The surface this nanobody covers combines a short strand, neighbouring loops and parts of helices, with hydrophobic side chains set among polar and charged ones. It belongs to a phosphate ABC transporter substrate-binding protein from Nitrosomonas sp., possibly a single domain of it.

Target sequence: MLPANVAADIVVVVNAENEIDTLTKRQVIDLYMGRNAYFPDGTRTLRFDQPSDSTVRADFYHHLTQMKLPSINAYWARLIFTGRSSAPVPLSGDQEMLEVIENNKYAIGYLNKGSVNNRVKVVFELNSNEIE

Starting nanobody: QVQLQESGGGLVQAGGSLRLSCAASGSISSFPAAGWYRQAPGKQREFVAISYEGNNLYAGSVKGRFTISRDNAKNTVYLQMNSLEPEDTAVYYCNVGQFLDSYWGQGTQVTVSA

The two are predicted to dock like this:
């Protein structure tokens, strides 16, 4: 049995009451690399991360940036040291991610697509099958 | 390098209140996140509340009943717990953190009797 698709099934989610329905890949990258702190409507994001050594986090950053976790970790260490930005706050996994997102209007996070429930809103999919 | 010590736990009847304190041995003003987690016997540790960049976030089971606050000048994190229920019985841990680095307290027992 060979998988037809090896891309990670990861989705970016926000609170169901958030007015933003979609984000572009560029917008997600800018948020999670500390280049932007705001949703497109100008409200400040509360960014959450998966556990530092988890495969979900590794796949997320790799699919977004083509960087591996040691490079991502070094990047954030430099930004934090210089006071230029604060890193997304690590949570313990998909279930805590869902709970934080569903209860907090300005929270944004990411998790395995199979873990999504109807109390959060998907705004970006890493393995979207977009027409080129 | 920051050490955390929780206090204020104890035995309380359902409907009662407790205030937990978490004293830090050093400055916590540079940490964007401070929070409370809890672990009941035989269960995994679960999120209770986070104060993150000036915003307070709560688990659904405690929202409206618990309030997190932090006093950076006193290097202390608080959890005000009102309308306590037997299901709130757990060891409560405070946490402060920034990227890749987090610090945990030893825990304080909260027991809520019916």
């Amino acid at each position: 049995m060979l998988p037809a698709n090896v891309a990670a099934d990861i989705v970016v989610v926000v609170n169901a009451e958030n007015e933003i329905d979609t984000l572009t890949k560029r917008q997600v990258i800018d948020l999670y690399m500390g280049r932007n702190a705001y949703f497109p409507d100008g409200t400040r994001t509360l960014r959450f991360d998966q556990p530092s050594d988890s495969t979900v986090r590794a796949d997320f950053y790799h699919h977004l940036t083509q960087m591996k976790l040691p490079s991502i970790n070094a990047y954030w260490a430099r930004l934090i040291f210089t006071g230029r930005s604060s890193a997304p706050v690590p949570l313990s996994g998909d279930q805590e991610m869902l709970e934080v997102i569903e209860n907090n209007k300005y929270a944004i996070g990411y998790l395995n697509k199979g873990s999504v429930n109807n109390r959060v809103k998907v705004v970006f999919e890493l393995n979207s099958n977009e027409i080129e | 390098q920051v050490q955390l010590q929780e206090s204020g736990g104890g035995l309380v009847q359902a409907g009662g209140s407790l205030r937990l304190s978490c004293a830090a041995s050093g400055s916590i003003s540079s940490f964007p996140a401070a929070g409370w987690y809890r672990q009941a016997p035989g269960k995994q540790r679960e999120f209770v509340a986070i104060s993150y960049e000036g915003n307070n976030l709560y688990a659904g089971s405690v929202k409206g009943r618990f309030t997190i606050s932090r006093d950076n000048a006193k290097n202390t994190v608080y959890l005000q717990m009102n309308s306590l229920e037997p299901e709130d019985t757990a060891v409560y841990y405070c946490n402060v953190g920034q990227f890749l680095d987090s610090y945990w307290g030893q825990g304080t027992q909260v027991t809520v009797s019916a």

Every structure here is computed, and each verdict reflects a predicted interface score, not a measured affinity. Numbering runs sequentially along each chain, without an antibody scheme. Each candidate makes replacements in the incumbent, the best nanobody so far, and is compared with it.

What does P32S do in CDR1? The candidate scores level with the incumbent, which stays. Proline rests against target S86, whereas serine only grazes target A87 and V89, and nanobody Y37 gains packing on target E96. The proline ring seems dispensable.

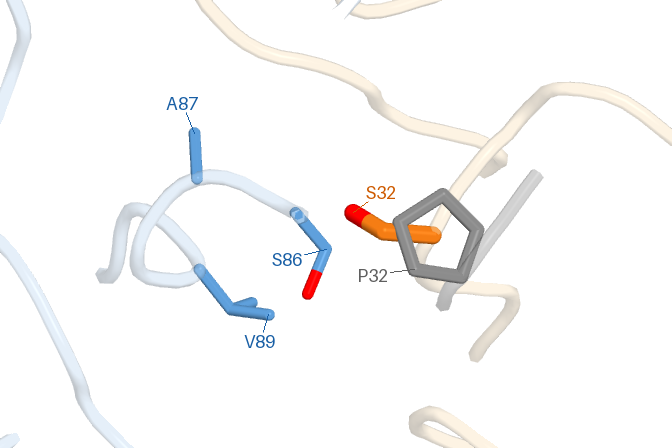
P32S beside target S86, A87 and V89, with the old side chain gray, the new one orange and target residues blue. Throughout, dashed lines are the polar contacts of just the one model drawn; the text goes by what most predictions agree on, which may be fewer bonds.

How do A33D in CDR1 and Y52W and N55S in CDR2 fare together? They score below the incumbent, with no reliable binding mode predicted. In the incumbent, A33 touches target V89 and N55 touches target L46, while Y52 lies against target L46, F48 and V89 and hydrogen-bonds to the target R47 backbone. Charge or extra bulk may disturb this hydrophobic patch, but no single replacement can be blamed.

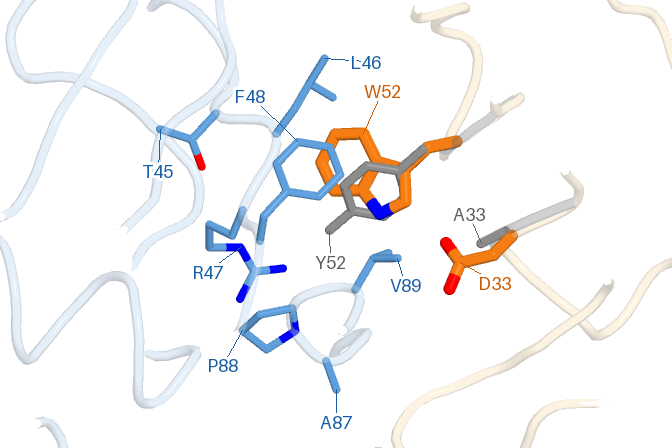
Y52W and A33D laid onto the earlier pose, near target L46, R47, F48 and V89.

What happens with E53R in CDR2? The score falls below the incumbent's, and the nanobody's placement becomes uncertain. Glutamate forms a salt bridge with target R44 and a hydrogen bond with target S86. Reversing its charge plausibly turns attraction to R44 into repulsion.

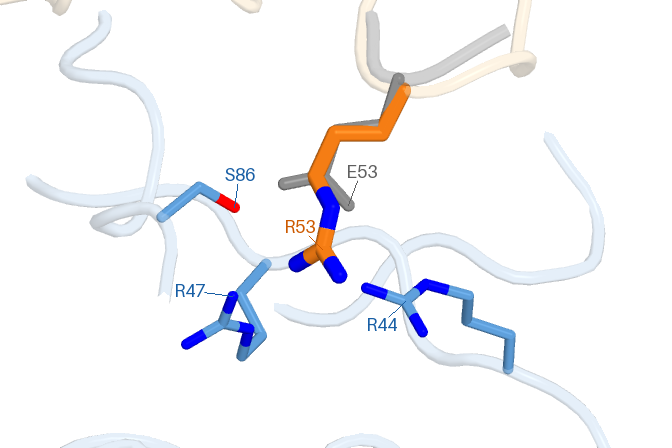
E53R laid onto the earlier pose, with target R44, R47 and S86.

How does Y52F compare? It scores below the incumbent and yields no trustworthy pose. Phenylalanine keeps the ring but lacks the hydroxyl, suggesting that tyrosine's hydrogen bond to the target R47 backbone matters alongside its packing.

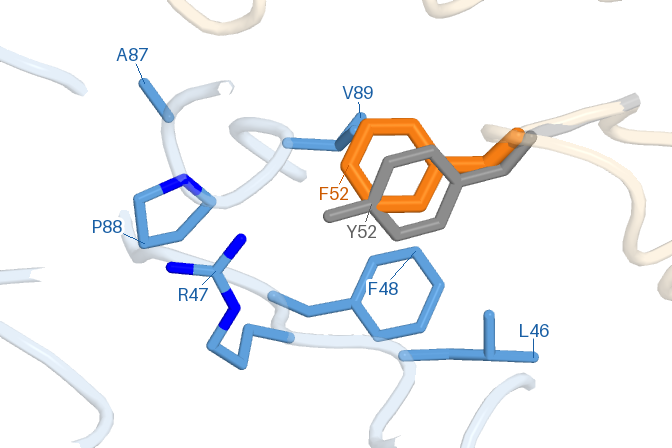
Y52F laid onto the earlier pose, among target L46, R47, F48 and V89.

What comes of Y52E, E53A and A59Q, all in CDR2? This candidate scores below the incumbent, without a dependable pose. It gives up the aromatic ring and the acid that pairs with target R44, and enlarges an alanine resting on target E99. Any of these could contribute.

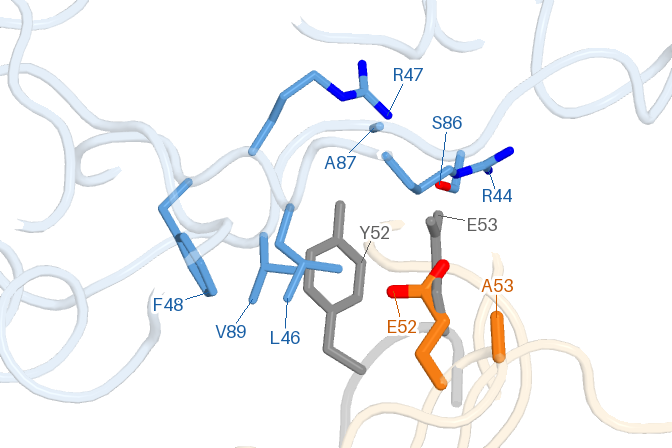
Y52E and E53A, with target R44, L46, R47, F48, S86 and V89.

Where does Y52H land? It comes in below the incumbent, and its docking is unresolved. Histidine is aromatic and can hydrogen-bond, but it may be too short and polar to cover target L46, F48 and V89 while reaching the R47 backbone.

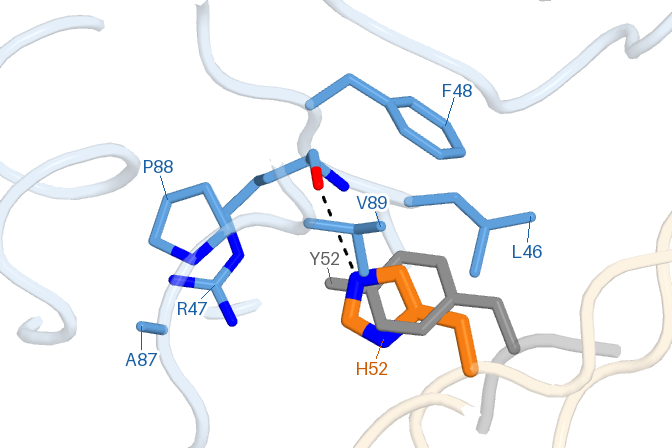
Y52H, with target L46, R47, F48 and V89.

What is the effect of S102R in CDR3? The candidate scores far above the incumbent and takes its place. Serine has no consistent partner, while arginine lies against target P90 and hydrogen-bonds to its backbone. Its length and hydrogen-bond donors apparently let it reach this loop. Elsewhere, nanobody Y37 gains packing on target E96 and nanobody L100 on target S52, although nanobody G60 loses its backbone hydrogen bond to target E99.

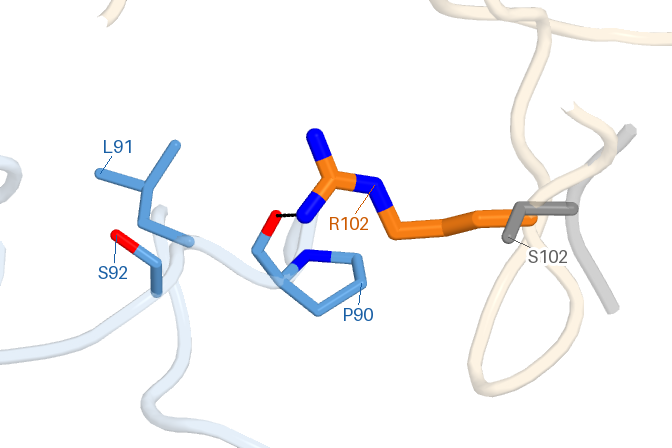
S102R beside target P90, L91 and S92.

With R102 carried forward, what does Q98V do in CDR3? It scores below the incumbent. Glutamine leans on target I80, but valine makes no lasting contact. The shorter side chain may fall out of reach, or its branching may alter the loop.

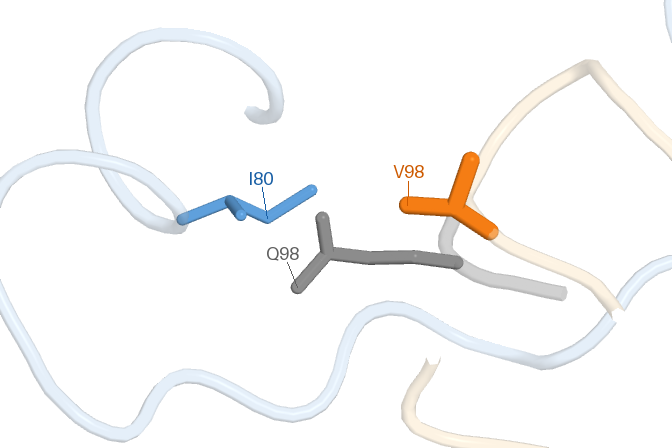
Q98V near target I80.

How does Y52H fare alongside G97A and F99P in CDR3? The combination scores far below the incumbent. Of tyrosine's partners, histidine keeps only target V89. F99 spreads across target N73, W76, I80 and A87, whereas proline retains just I80 and A87. Unlike glycine, A97 packs on target P90; nanobody L100 also gains a backbone hydrogen bond to target S52, and R102 a salt bridge to target E96. The lost aromatic packing probably outweighs these gains, though the replacements' effects are entangled.

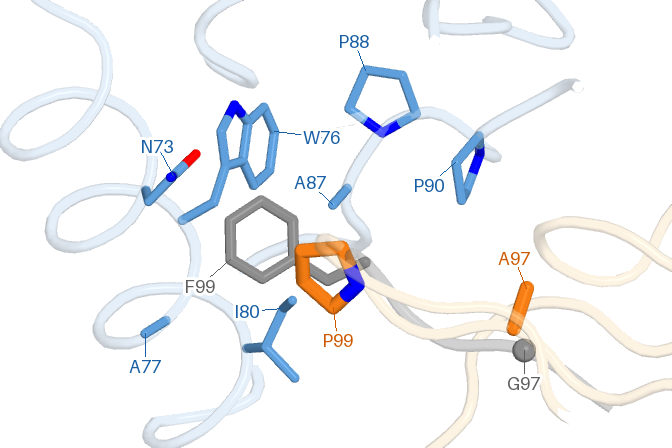
F99P and G97A, with target N73, W76, I80, A87 and P90.

What does Y52R bring? Its score is far below the incumbent's, with no credible pose. Arginine can donate hydrogen bonds, but a flexible, charged chain is probably a poor substitute for a ring against the target's hydrophobic side chains.

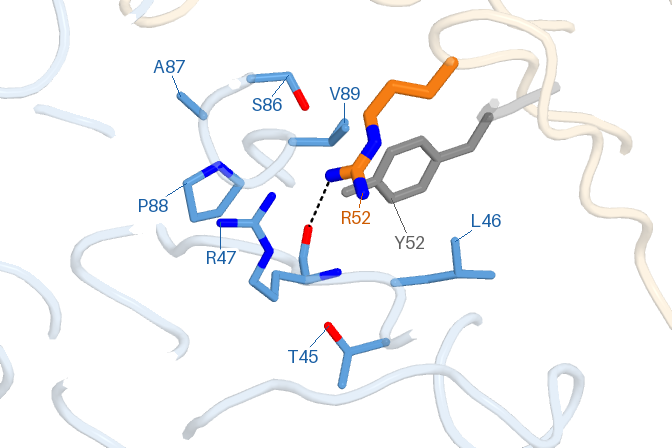
Y52R, with target L46, R47 and V89.

What follows from L57I in CDR2? The candidate scores above the incumbent and succeeds it. Leucine contacts target L46, F48 and N104. Isoleucine gives up L46, keeps the others and adds target V100 and N103. With size and hydrophobicity essentially unchanged, the earlier branch point seems to fit better against the target helix.

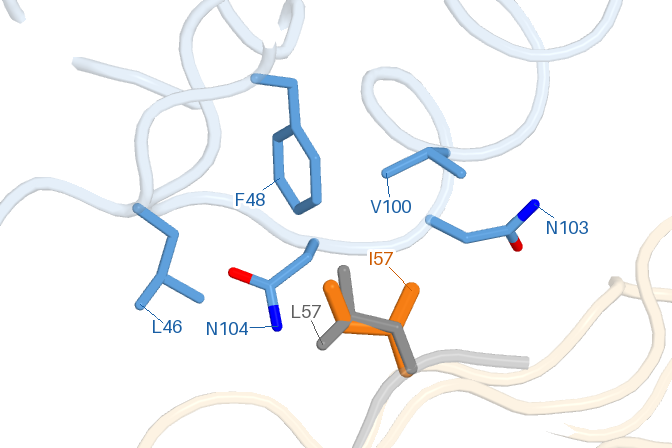
L57I among target L46, F48, V100, N103 and N104.

With I57 also in place, how do I50A and N56E in CDR2 combine with F99V? They score far below the incumbent, leaving the pose in doubt. I50 only brushes target L91, E96 and V100, and N56 only brushes target N104, but F99 covers target N73, W76, A77, I80 and A87. Losing that ring is a likely cause, though it is not tested alone.

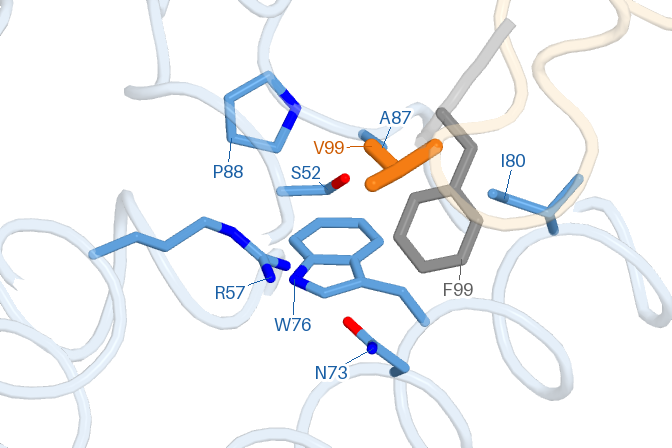
F99V, with target N73, W76, I80 and A87.

What does Y58F change in CDR2? The score is about equal, so the incumbent remains. Either ring just skims target N103, suggesting that this hydroxyl contributes little. New contacts from nanobody P32 to target S86 and nanobody K63 to target N103 bring no clear benefit.

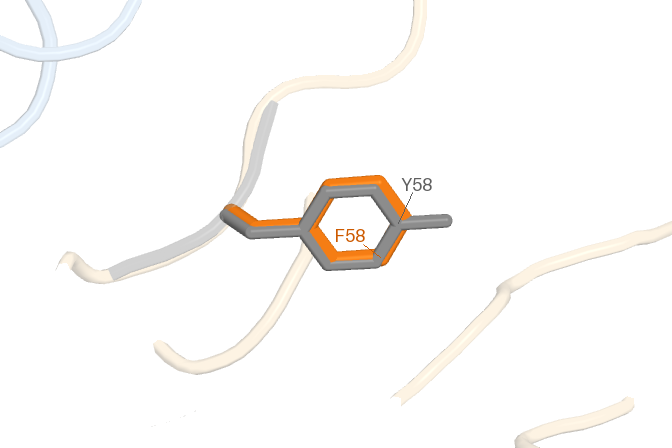
Y58F, with no target residue close enough to be drawn.

How is Y52D received? It scores far below the incumbent, and no convincing complex emerges. Short, charged aspartate is presumably unable to reproduce either tyrosine's hydrophobic packing or its reach to the target R47 backbone.

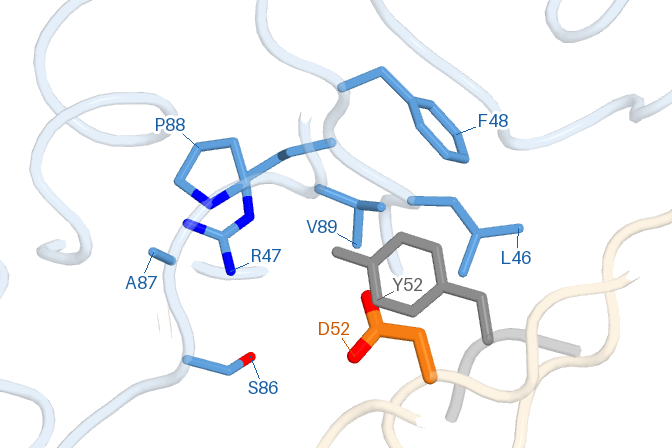
Y52D, with target L46, R47, F48 and V89.

What about Q98N? It roughly ties with the incumbent and is not kept. Glutamine's now faint contact with target I80 gives way to a faint one with target P90. Nanobody G60 gains a backbone hydrogen bond to target N103, while nanobody L100 leaves target S52. Since shortening is tolerated here, valine's earlier deficit may owe more to branching or lost polarity.

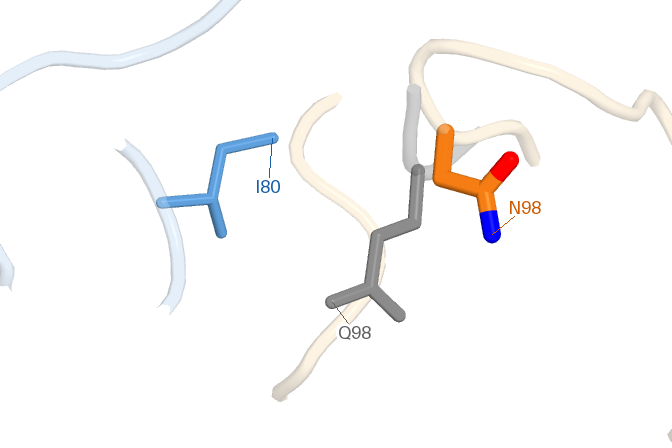
Q98N near target I80.

What results from A33L, N56D and G97S together? The candidate scores above the incumbent and replaces it. Leucine, like alanine, packs on target V89, but offers more hydrophobic surface. D56 loses asparagine's light touch on target N104, while S97 grazes target V89 and P90, where glycine has no steady partner. Nanobody P32 gains target V89, I50 settles on target V100, and R102 hydrogen-bonds to target S92. Meanwhile E53 loses its salt bridge to target R44, and I57 leaves target F48. Better packing around V89 may explain the gain, but the credit belongs to the group.

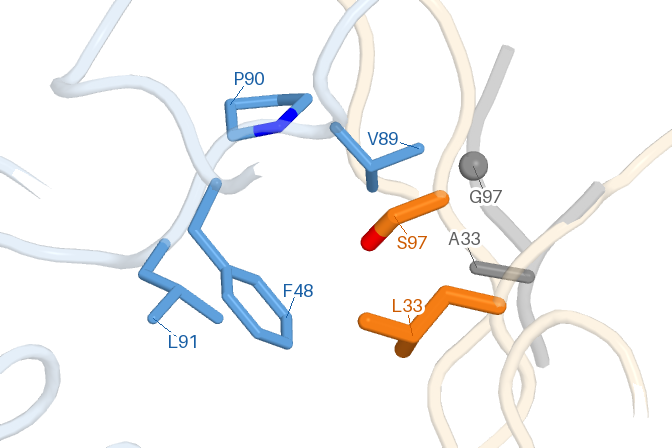
A33L and G97S, with target F48, V89, P90 and L91.

On this new incumbent, what does R102I do? The candidate scores below it. Arginine here packs on target P90 and L91, hydrogen-bonds to the P90 backbone and S92, and forms a salt bridge with target E96. Isoleucine retains only the P90 packing, so arginine's reach and charged tip appear to matter.

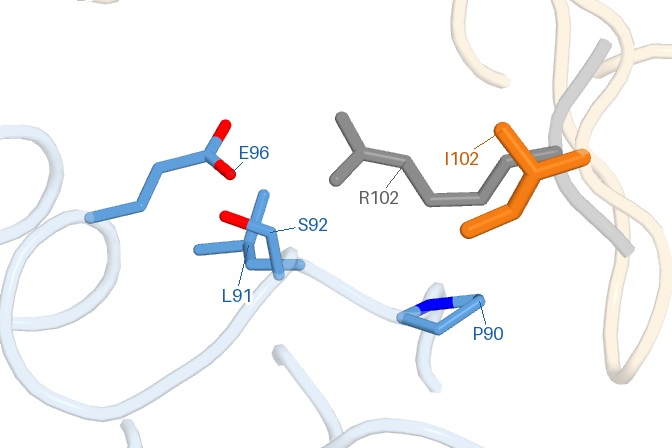
R102I, with target P90, L91, S92 and E96.

The best design carries A33L, N56D, L57I, G97S and S102R. It scores far above the starting nanobody, and its interface is predicted with confidence.

Final nanobody: QVQLQESGGGLVQAGGSLRLSCAASGSISSFPLAGWYRQAPGKQREFVAISYEGNDIYAGSVKGRFTISRDNAKNTVYLQMNSLEPEDTAVYYCNVSQFLDRYWGQGTQVTVSA

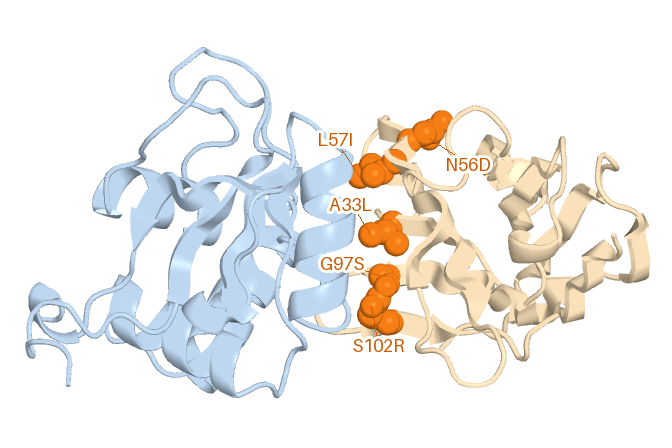
The final complex, with the target pale blue, the nanobody pale orange and side chains that differ from the start as orange spheres.

For this target, the predictions favor tyrosine at nanobody position 52, covering target L46, F48 and V89 and bonding to the R47 backbone; every candidate that replaces it scores lower. They favor arginine at 102 for target P90, L91, S92 and E96, and isoleucine over leucine at 57, beside target N103 and N104. Phenylalanine at 99 appears to anchor the patch around target W76 and I80, and leucine at 33 is compatible with target V89, although both are tested only in combinations. Glutamate at 53 is preferred to arginine, even though the final design keeps only its hydrogen bond to target S86. Framework Y37 and F47 support the interface along the target helix carrying E96, E99 and V100.

Nanobody positions 32, 58 and 98 accept the mild changes to serine, phenylalanine and asparagine, respectively. The predictions argue against charged residues or other rings at 52, arginine at 53, valine at 98, isoleucine at 102 and, more tentatively, a small side chain at 99.